The binder covered a largely hydrophobic surface on a DsrE family peroxiredoxin from the TACK group, made up of the strand at the end of the target's chain and the helices around it.

Target sequence: MADKIAFLATMPPADTPRISTMLGYALAALSMGFDVLIFWTLDGAHVVKKKVFEKLDKEIQSRFKQIMEMGGKMWLCSSAAATFNIKEDEVVEGVKIMGIASFYEYAADSKITLSW

The starting design, an 84-residue minibinder, laid its first strand alongside that target strand and brought its second and third helices against the flanking surfaces.

Starting sequence: SDEEEEMEERLKEILEEVKEEKEKSDGNPVVILYDADPNMTKEETEKQLEEIKEALKENGGYDVVVIEFDSDMMFILLQMLAKS

Folding the sequences together gives this model.
């Protein structure tokens, strides 16, 4: 059973250096055998909207997709989705809308939880 | 290297602080390691931390403890966790 690391992603789409850095560390964790969750909330919810995501740097898009291909989980906070009126069909494919209680269940079982 | 050993000792201190904070809480605390933006002032950092804490508390009243760390140490942290 792989050890878990949780990432709380709060930075807006314009903060590309921090987004790129976080995704790089998530990839490193996956490469080292950790299970990974990235929970997109607050302004980070906008990153996983299809129309926003497709305009991000191609390297960010590639890292995002590679994380999911390696088994990493990408969740959009349901409260943030409701606040910003983000419909399920507007979200990047592979991203699940999940509540904060689900995040806490994952984080409680994780080795560490990080906020970005 | 001496720098790597120093980072490992700092990370051990951070992980001990996490343990101590959990011992102070009655609930199911979530301890979050926070990477502060070096371009932000101390006041801006404190405001961002409060926004994160409030967002997390809105959905259930979980205890949230935030410990600052430098993400430059992230690779060493991952190596330490992989060994434990």
């Amino acid at each position: 059973m792989a050890d878990k690391i949780a990432f709380l992603a709060t930075m807006p789409p314009a903060d590309t250096p921090r987004i790129s850095t976080m995704l790089g560390y998530a990839l490193a964790a996956l490469s080292m055998g950790f299970d990974v969750l990235i929970f997109w909330t607050l302004d980070g919810a906008h990153v996983v909207k299809k129309k926003v995501f497709e305009k991000l740097d191609k390297e960010i898009q590639s890292r995002f997709k590679q994380i999911m291909e390696m088994g990493g989980k990408m969740w959009l906070c349901s409260s943030a989705a409701a606040t910003f009126n983000i419909k399920e069909d507007e979200v990047v494919e592979g991203v699940k809308i999940m509540g904060i209680a689900s995040f806490y269940e994952y984080a409680a079982d994780s080795k560490i939880t990080l906020s970005w | 290297s001496d720098e790597e050993e120093e980072m490992e000792e700092r990370l051990k201190e951070i992980l001990e602080e996490v343990k101590e904070e959990k011992e102070k809480s009655d609930g199911n605390p979530v301890v979050i390691l926070y990477d502060a933006d070096p371009n932000m002032t101390k006041e801006e950092t404190e405001k961002q931390l409060e926004e994160i804490k409030e967002a997390l508390k809105e959905n259930g009243g979980y205890d949230v403890v935030v410990i600052e760390f430098d993400s430059d140490m992230m690779f060493i942290l991952l190596q330490m966790l992989a060994k434990s």

All structures and binding outcomes here were computed, not measured. Each round made swaps in the template, the best design so far, and was judged against it.

## Round 1: Tyr62 and Leu78

Swapping in arginine in place of Tyr62 and alanine in place of Leu78 left a far weaker predicted binder. Tyr62 had rested on the target's Tyr104, while Leu78, in the third helix, had nestled among the target's Ala28, Ala29, Met32 and Phe34. The variant could not be placed reliably. Alanine probably left that hydrophobic patch underfilled, though arginine may have shared the blame.

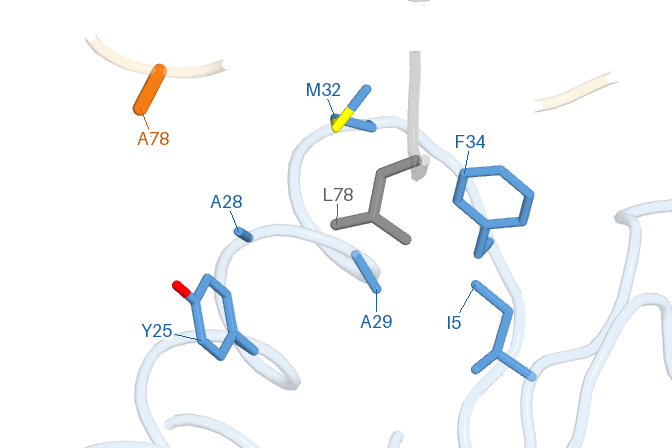
Alanine in place of Leu78, overlaid on the earlier pose near the target's Ala28, Met32 and Phe34, with the old side chain gray, the new one orange and target residues blue. These views use one predicted model apiece and draw its polar contacts as dashes; the discussion ignores those that don't recur across predictions.

## Round 2: Leu33 and Leu77

Threonine in place of Leu33, with valine in place of Leu77, was expected to weaken binding sharply. Both leucines had touched the target's Ile112. Leu33 had also met its Leu114 and paired backbone to backbone with its Thr113 and Ser115. No dependable pose emerged, perhaps because the shorter, branched side chains could not reach as far.

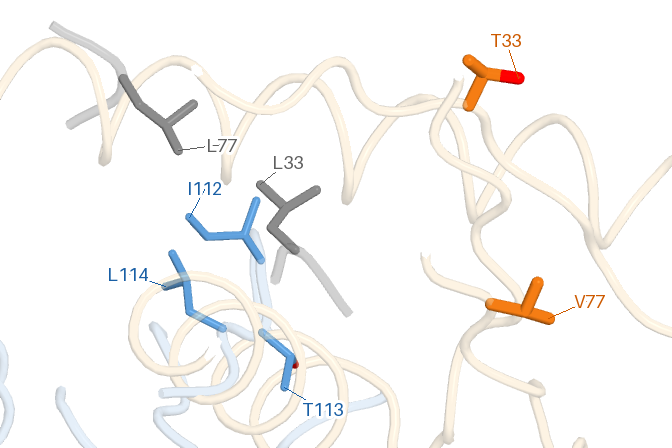
Threonine in place of Leu33 and valine in place of Leu77, overlaid on the earlier pose beside the target's Ile112, Thr113 and Leu114.

## Round 3: Leu77

Glutamate in place of Leu77 gave what was probably a much worse binder, by prediction. Its position on the target was uncertain, but this swap stood alone. A carboxylate where leucine had covered the target's Ile112 would likely give up water without finding a polar partner.

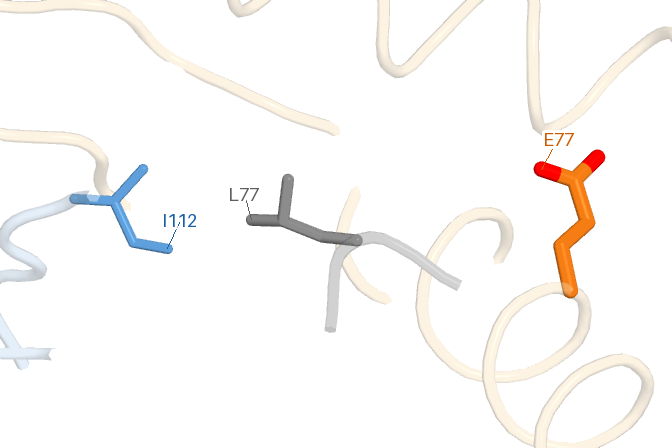
Glutamate in place of Leu77, overlaid on the earlier pose next to the target's Ile112.

## Round 4: Val31 and Ala82

The computed effect of alanine in place of Val31 and aspartate in place of Ala82 was strongly detrimental. Val31 had only grazed the target's Thr113, whereas Ala82 had sat against its Phe34. With no trustworthy pose, the cause stayed open: a charge beside an aromatic ring, or a strand less stable without valine.

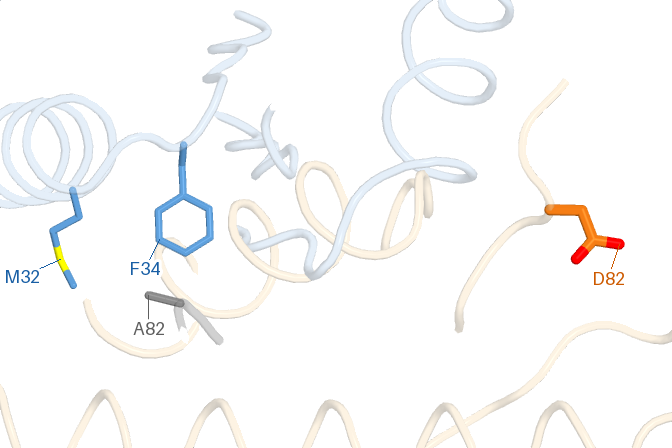
Aspartate in place of Ala82, overlaid on the earlier pose near the target's Met32 and Phe34.

## Round 5: Tyr62 and Leu77

Swapping in arginine in place of Tyr62 and tyrosine in place of Leu77 made predicted binding far weaker. The old contacts had been with the target's Tyr104 and Ile112, respectively, and the new ones could not be established. Every replacement for Leu77 had now fared badly, suggesting a preference for leucine's shape, but arginine at 62 had also appeared in an earlier loss.

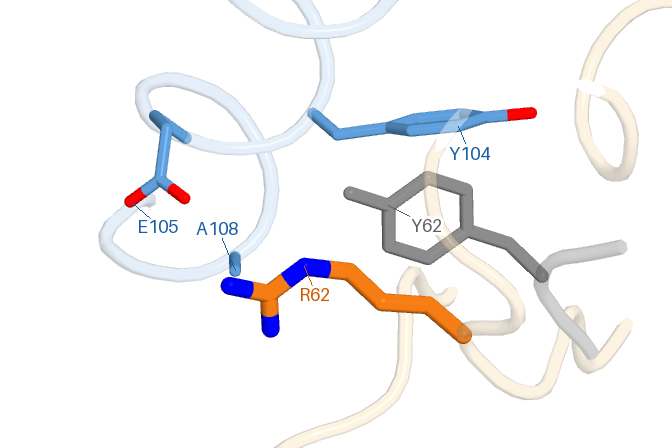
Arginine in place of Tyr62, with the target's Tyr104, Glu105 and Ala108.

## Round 6: Asp35 and Asn59

Tyrosine in place of Asp35, with histidine in place of Asn59, was expected to leave binding about as it was. Position 35, on the first strand, lost its salt bridge and backbone hydrogen bond to the target's Arg18, but gained backbone pairing with Ser115 and contact with Trp116. The binder's Asp37 formed a salt bridge to that arginine instead. His59 stayed against the target's Ile100 and added a hydrogen bond to its Ser79. Gains and losses may have cancelled, and the template stayed.

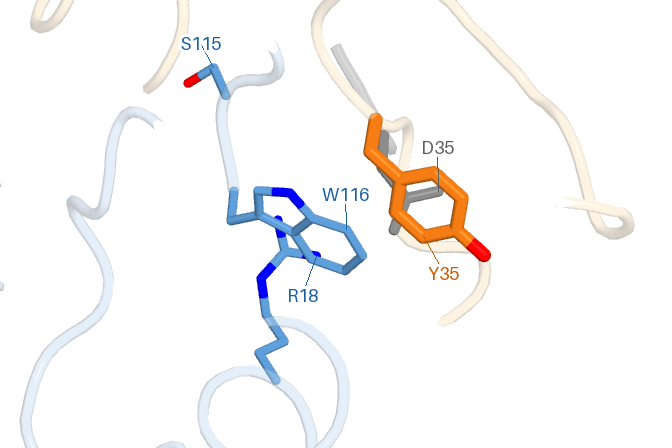
Tyrosine in place of Asp35, with the target's Arg18, Ser115 and Trp116.

## Round 7: Leu33 and Gln79

Asparagine in place of Leu33 and valine in place of Gln79 were together predicted to make a much worse binder. Gln79 had leaned on the target's Met32, and the variant found no convincing pose. As in round 2, a polar group at 33 plausibly suited the target's Ile112 and Leu114 poorly, although neither round tested that alone.

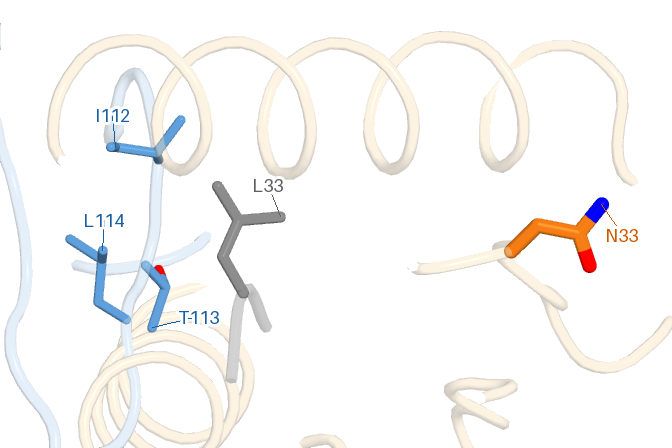
Asparagine in place of Leu33, overlaid on the earlier pose beside the target's Ile112, Thr113 and Leu114.

## Round 8: Asp35

The modelled effect of alanine in place of Asp35 was strongly favorable. The salt bridge to the target's Arg18 disappeared, but the backbone hydrogen bond to it survived, unlike with tyrosine. Ala35 also paired with the backbone of the target's Ser115 and touched its Trp116. A small, uncharged side chain apparently let the strands pair further without crowding. This variant became the template.

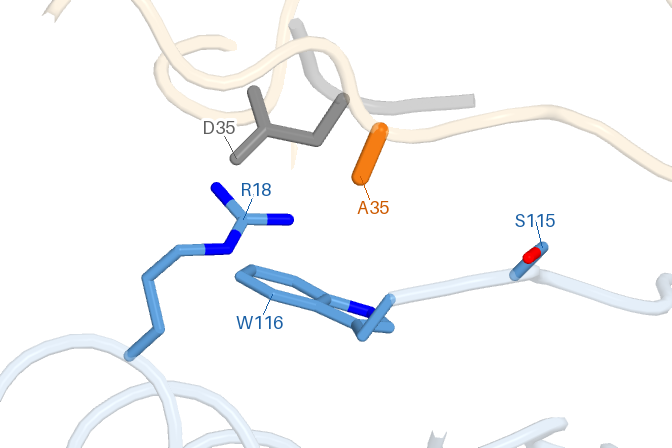
Alanine in place of Asp35, with the target's Arg18, Ser115 and Trp116.

## Round 9: Val30 and Ile32

Swapping in leucine in place of Val30 and valine in place of Ile32 produced a far stronger predicted binder. On the first strand, Leu30 kept the target's Tyr104 and traded Ala108 for Thr113. Val32 kept the target's Thr113 and Ser115 and traded Leu114 for Leu8. Lengthening one hydrophobic side chain while shortening its neighbor may have seated the strand better. Both swaps were carried forward, with neither credited alone.

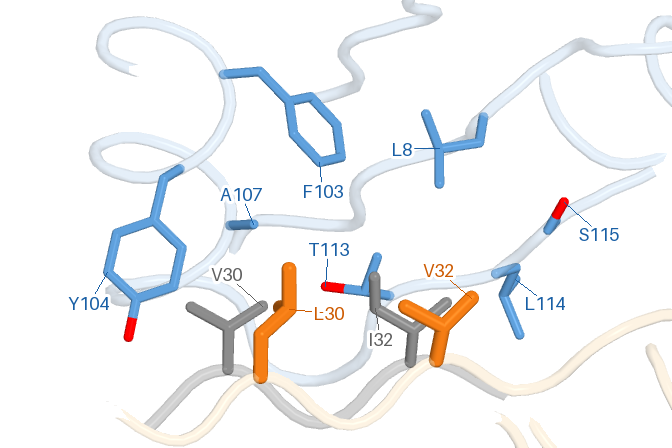
Leucine in place of Val30 and valine in place of Ile32, with target residues including Leu8, Tyr104, Thr113 and Ser115.

## Round 10: Met74 and Leu81

Phenylalanine in place of Met74, with tryptophan in place of Leu81, was expected to weaken binding greatly. Phe74 reached the target's Ile5 and Phe7 but lost its Trp116, while Trp81 met the same target residues as leucine had: Phe34, Lys111 and Ile112. The binder's Leu30, Val32 and Ala82 each lost contact with part of the target, hinting that the bulky rings on the third helix had displaced other parts of the interface.

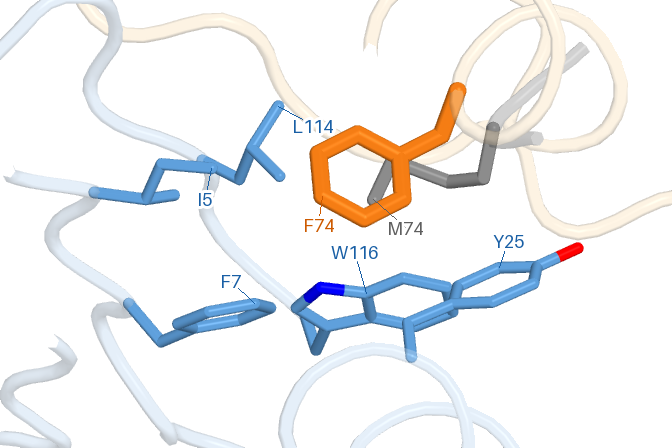
Phenylalanine in place of Met74, with the target's Ile5, Phe7, Tyr25, Leu114 and Trp116.

## Round 11: Ala55 and Met74

Phenylalanine in place of Ala55 and valine in place of Met74 gave a better binder, according to the prediction. From the second helix, alanine had reached only the target's Leu42, whereas the ring also covered its Cys77, Ser79 and Ala80. Val74 held the target's Tyr25 and Trp116 but released Leu114. Filling spare room at 55 was a plausible reason for the gain, though neither swap was isolated. Both entered the template.

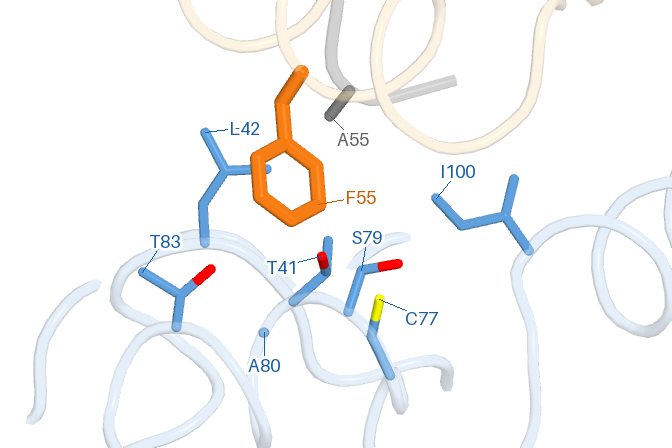
Phenylalanine in place of Ala55, with target residues including Leu42, Cys77, Ser79 and Ala80.

## Round 12: Ser71 and Phe75

The computed effect of glutamate in place of Ser71 and glycine in place of Phe75 was roughly neutral. Glu71 preserved serine's hydrogen bonds to the target's Tyr25 and Trp116, and lay against its Thr21 and Trp116. Gly75 gave up the ring's contact with the target's Met32 and merely brushed Tyr25, suggesting that the ring had contributed little. Neither swap was kept.

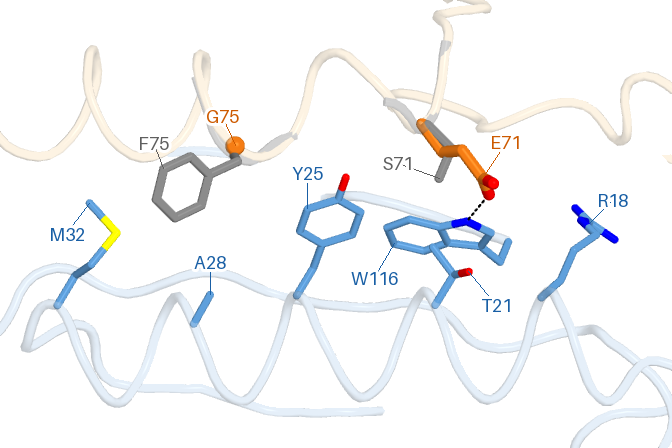
Glutamate in place of Ser71 and glycine in place of Phe75, with target residues including Thr21, Tyr25, Met32 and Trp116.

## Round 13: Ser71

Swapping in only glutamate in place of Ser71 left an about equally good predicted binder. The same hydrogen bonds persisted, and extra contact with the target's Trp116 brought no evident benefit. Glutamate therefore seemed unlikely to have masked a large cost from glycine in round 12. The template stood.

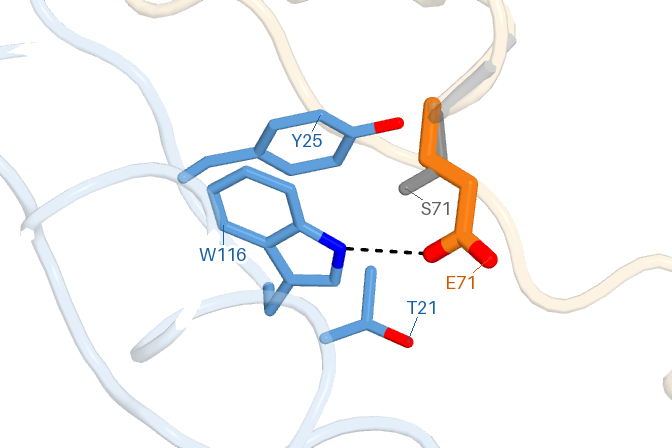
Glutamate in place of Ser71, with the target's Thr21, Tyr25 and Trp116.

## Round 14: Lys22 and Tyr34

Arginine in place of Lys22, with histidine in place of Tyr34, was expected to leave binding essentially unchanged. Arg22, in the first helix, hydrogen-bonded to the backbone of the target's Ser110, which lysine had scarcely reached. His34 moved its hydrogen bond from the target's Arg18 to Ser115 and kept a ring against Trp116. These looked like even exchanges and were not adopted.

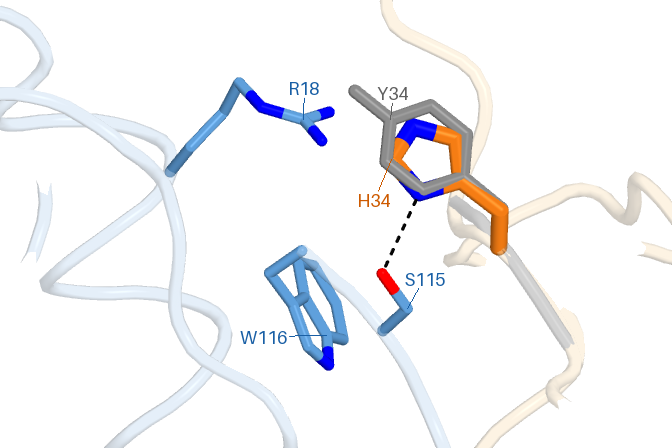
Histidine in place of Tyr34, with the target's Arg18, Ser115 and Trp116.

## Round 15: Tyr34 and Asn59

Histidine in place of Tyr34 and glutamate in place of Asn59 yielded a worse predicted binder. His34 again bonded to the target's Ser115 instead of Arg18. Where asparagine had simply touched the target's Ser79, Glu59 hydrogen-bonded to it and lay against its Ile100. Since His34 had been tolerated in round 14, suspicion fell on the glutamate.

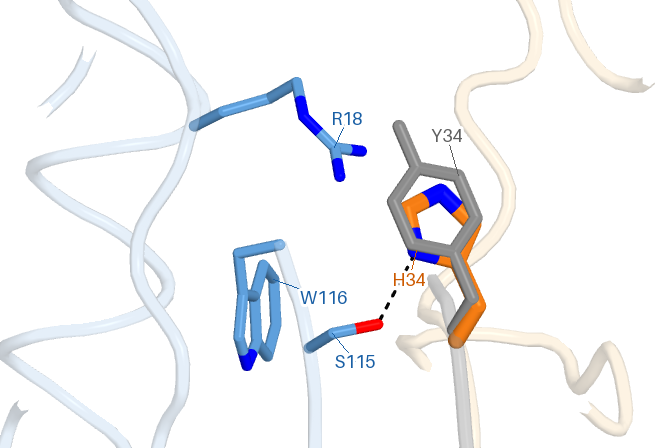
Histidine in place of Tyr34, beside the target's Arg18, Ser115 and Trp116.

## Round 16: Asn59

The modelled effect of glutamate alone in place of Asn59 was detrimental. It again bonded to the target's Ser79 and met its Ile100, while the binder's Ile52 again lost the target's Leu42. Histidine had made similar contacts in round 6 without a net penalty, albeit alongside another swap in an earlier template. The likelier costs were thus a negative charge beside isoleucine or a shift of the second helix.

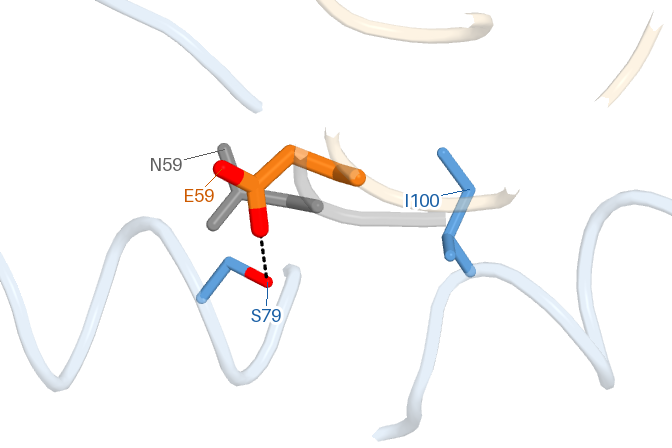
Glutamate in place of Asn59, with the target's Ser79 and Ile100.

## What the target wanted

The best design came from round 11 and was predicted to bind far better than the start, with a confidently modelled interface. It carried Leu30, Val32, Ala35, Phe55 and Val74.

Final sequence: SDEEEEMEERLKEILEEVKEEKEKSDGNPLVVLYAADPNMTKEETEKQLEEIKEFLKENGGYDVVVIEFDSDMVFILLQMLAKS

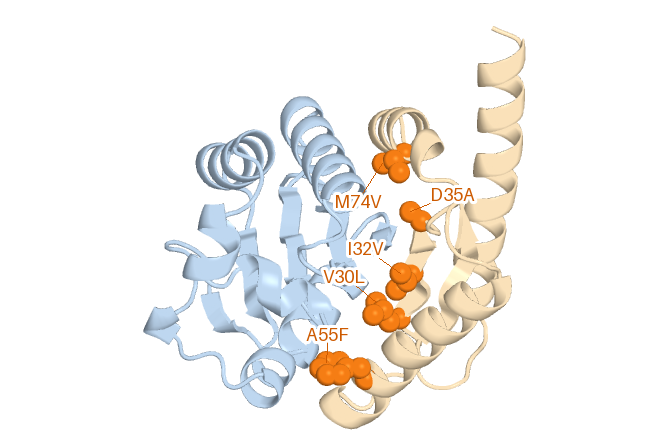
The final complex, with the target pale blue, the binder pale orange and side chains that differ from the start as orange spheres.

The predictions favored a binder strand paired with the target's Thr113 and Ser115, with aliphatic side chains at 30, 32 and 33. The clearest single gain was a small, uncharged residue at 35, even at the price of its salt bridge.

On the binder's second helix, they favored an aromatic ring at 55 over the target's Leu42 and Cys77, tested only together with valine at 74. On the third, they favored keeping leucines at 77, 78 and 81 and alanine at 82, facing the hydrophobic surface around the target's Met32, Phe34 and Ile112. Binder positions 22, 34, 71 and 75 appeared more tolerant.

The predictions argued most directly against glutamate at binder positions 59 and 77. Paired swaps also cautioned against polar residues at 33, arginine at 62, alanine at 78, aspartate at 82, and large rings at both 74 and 81.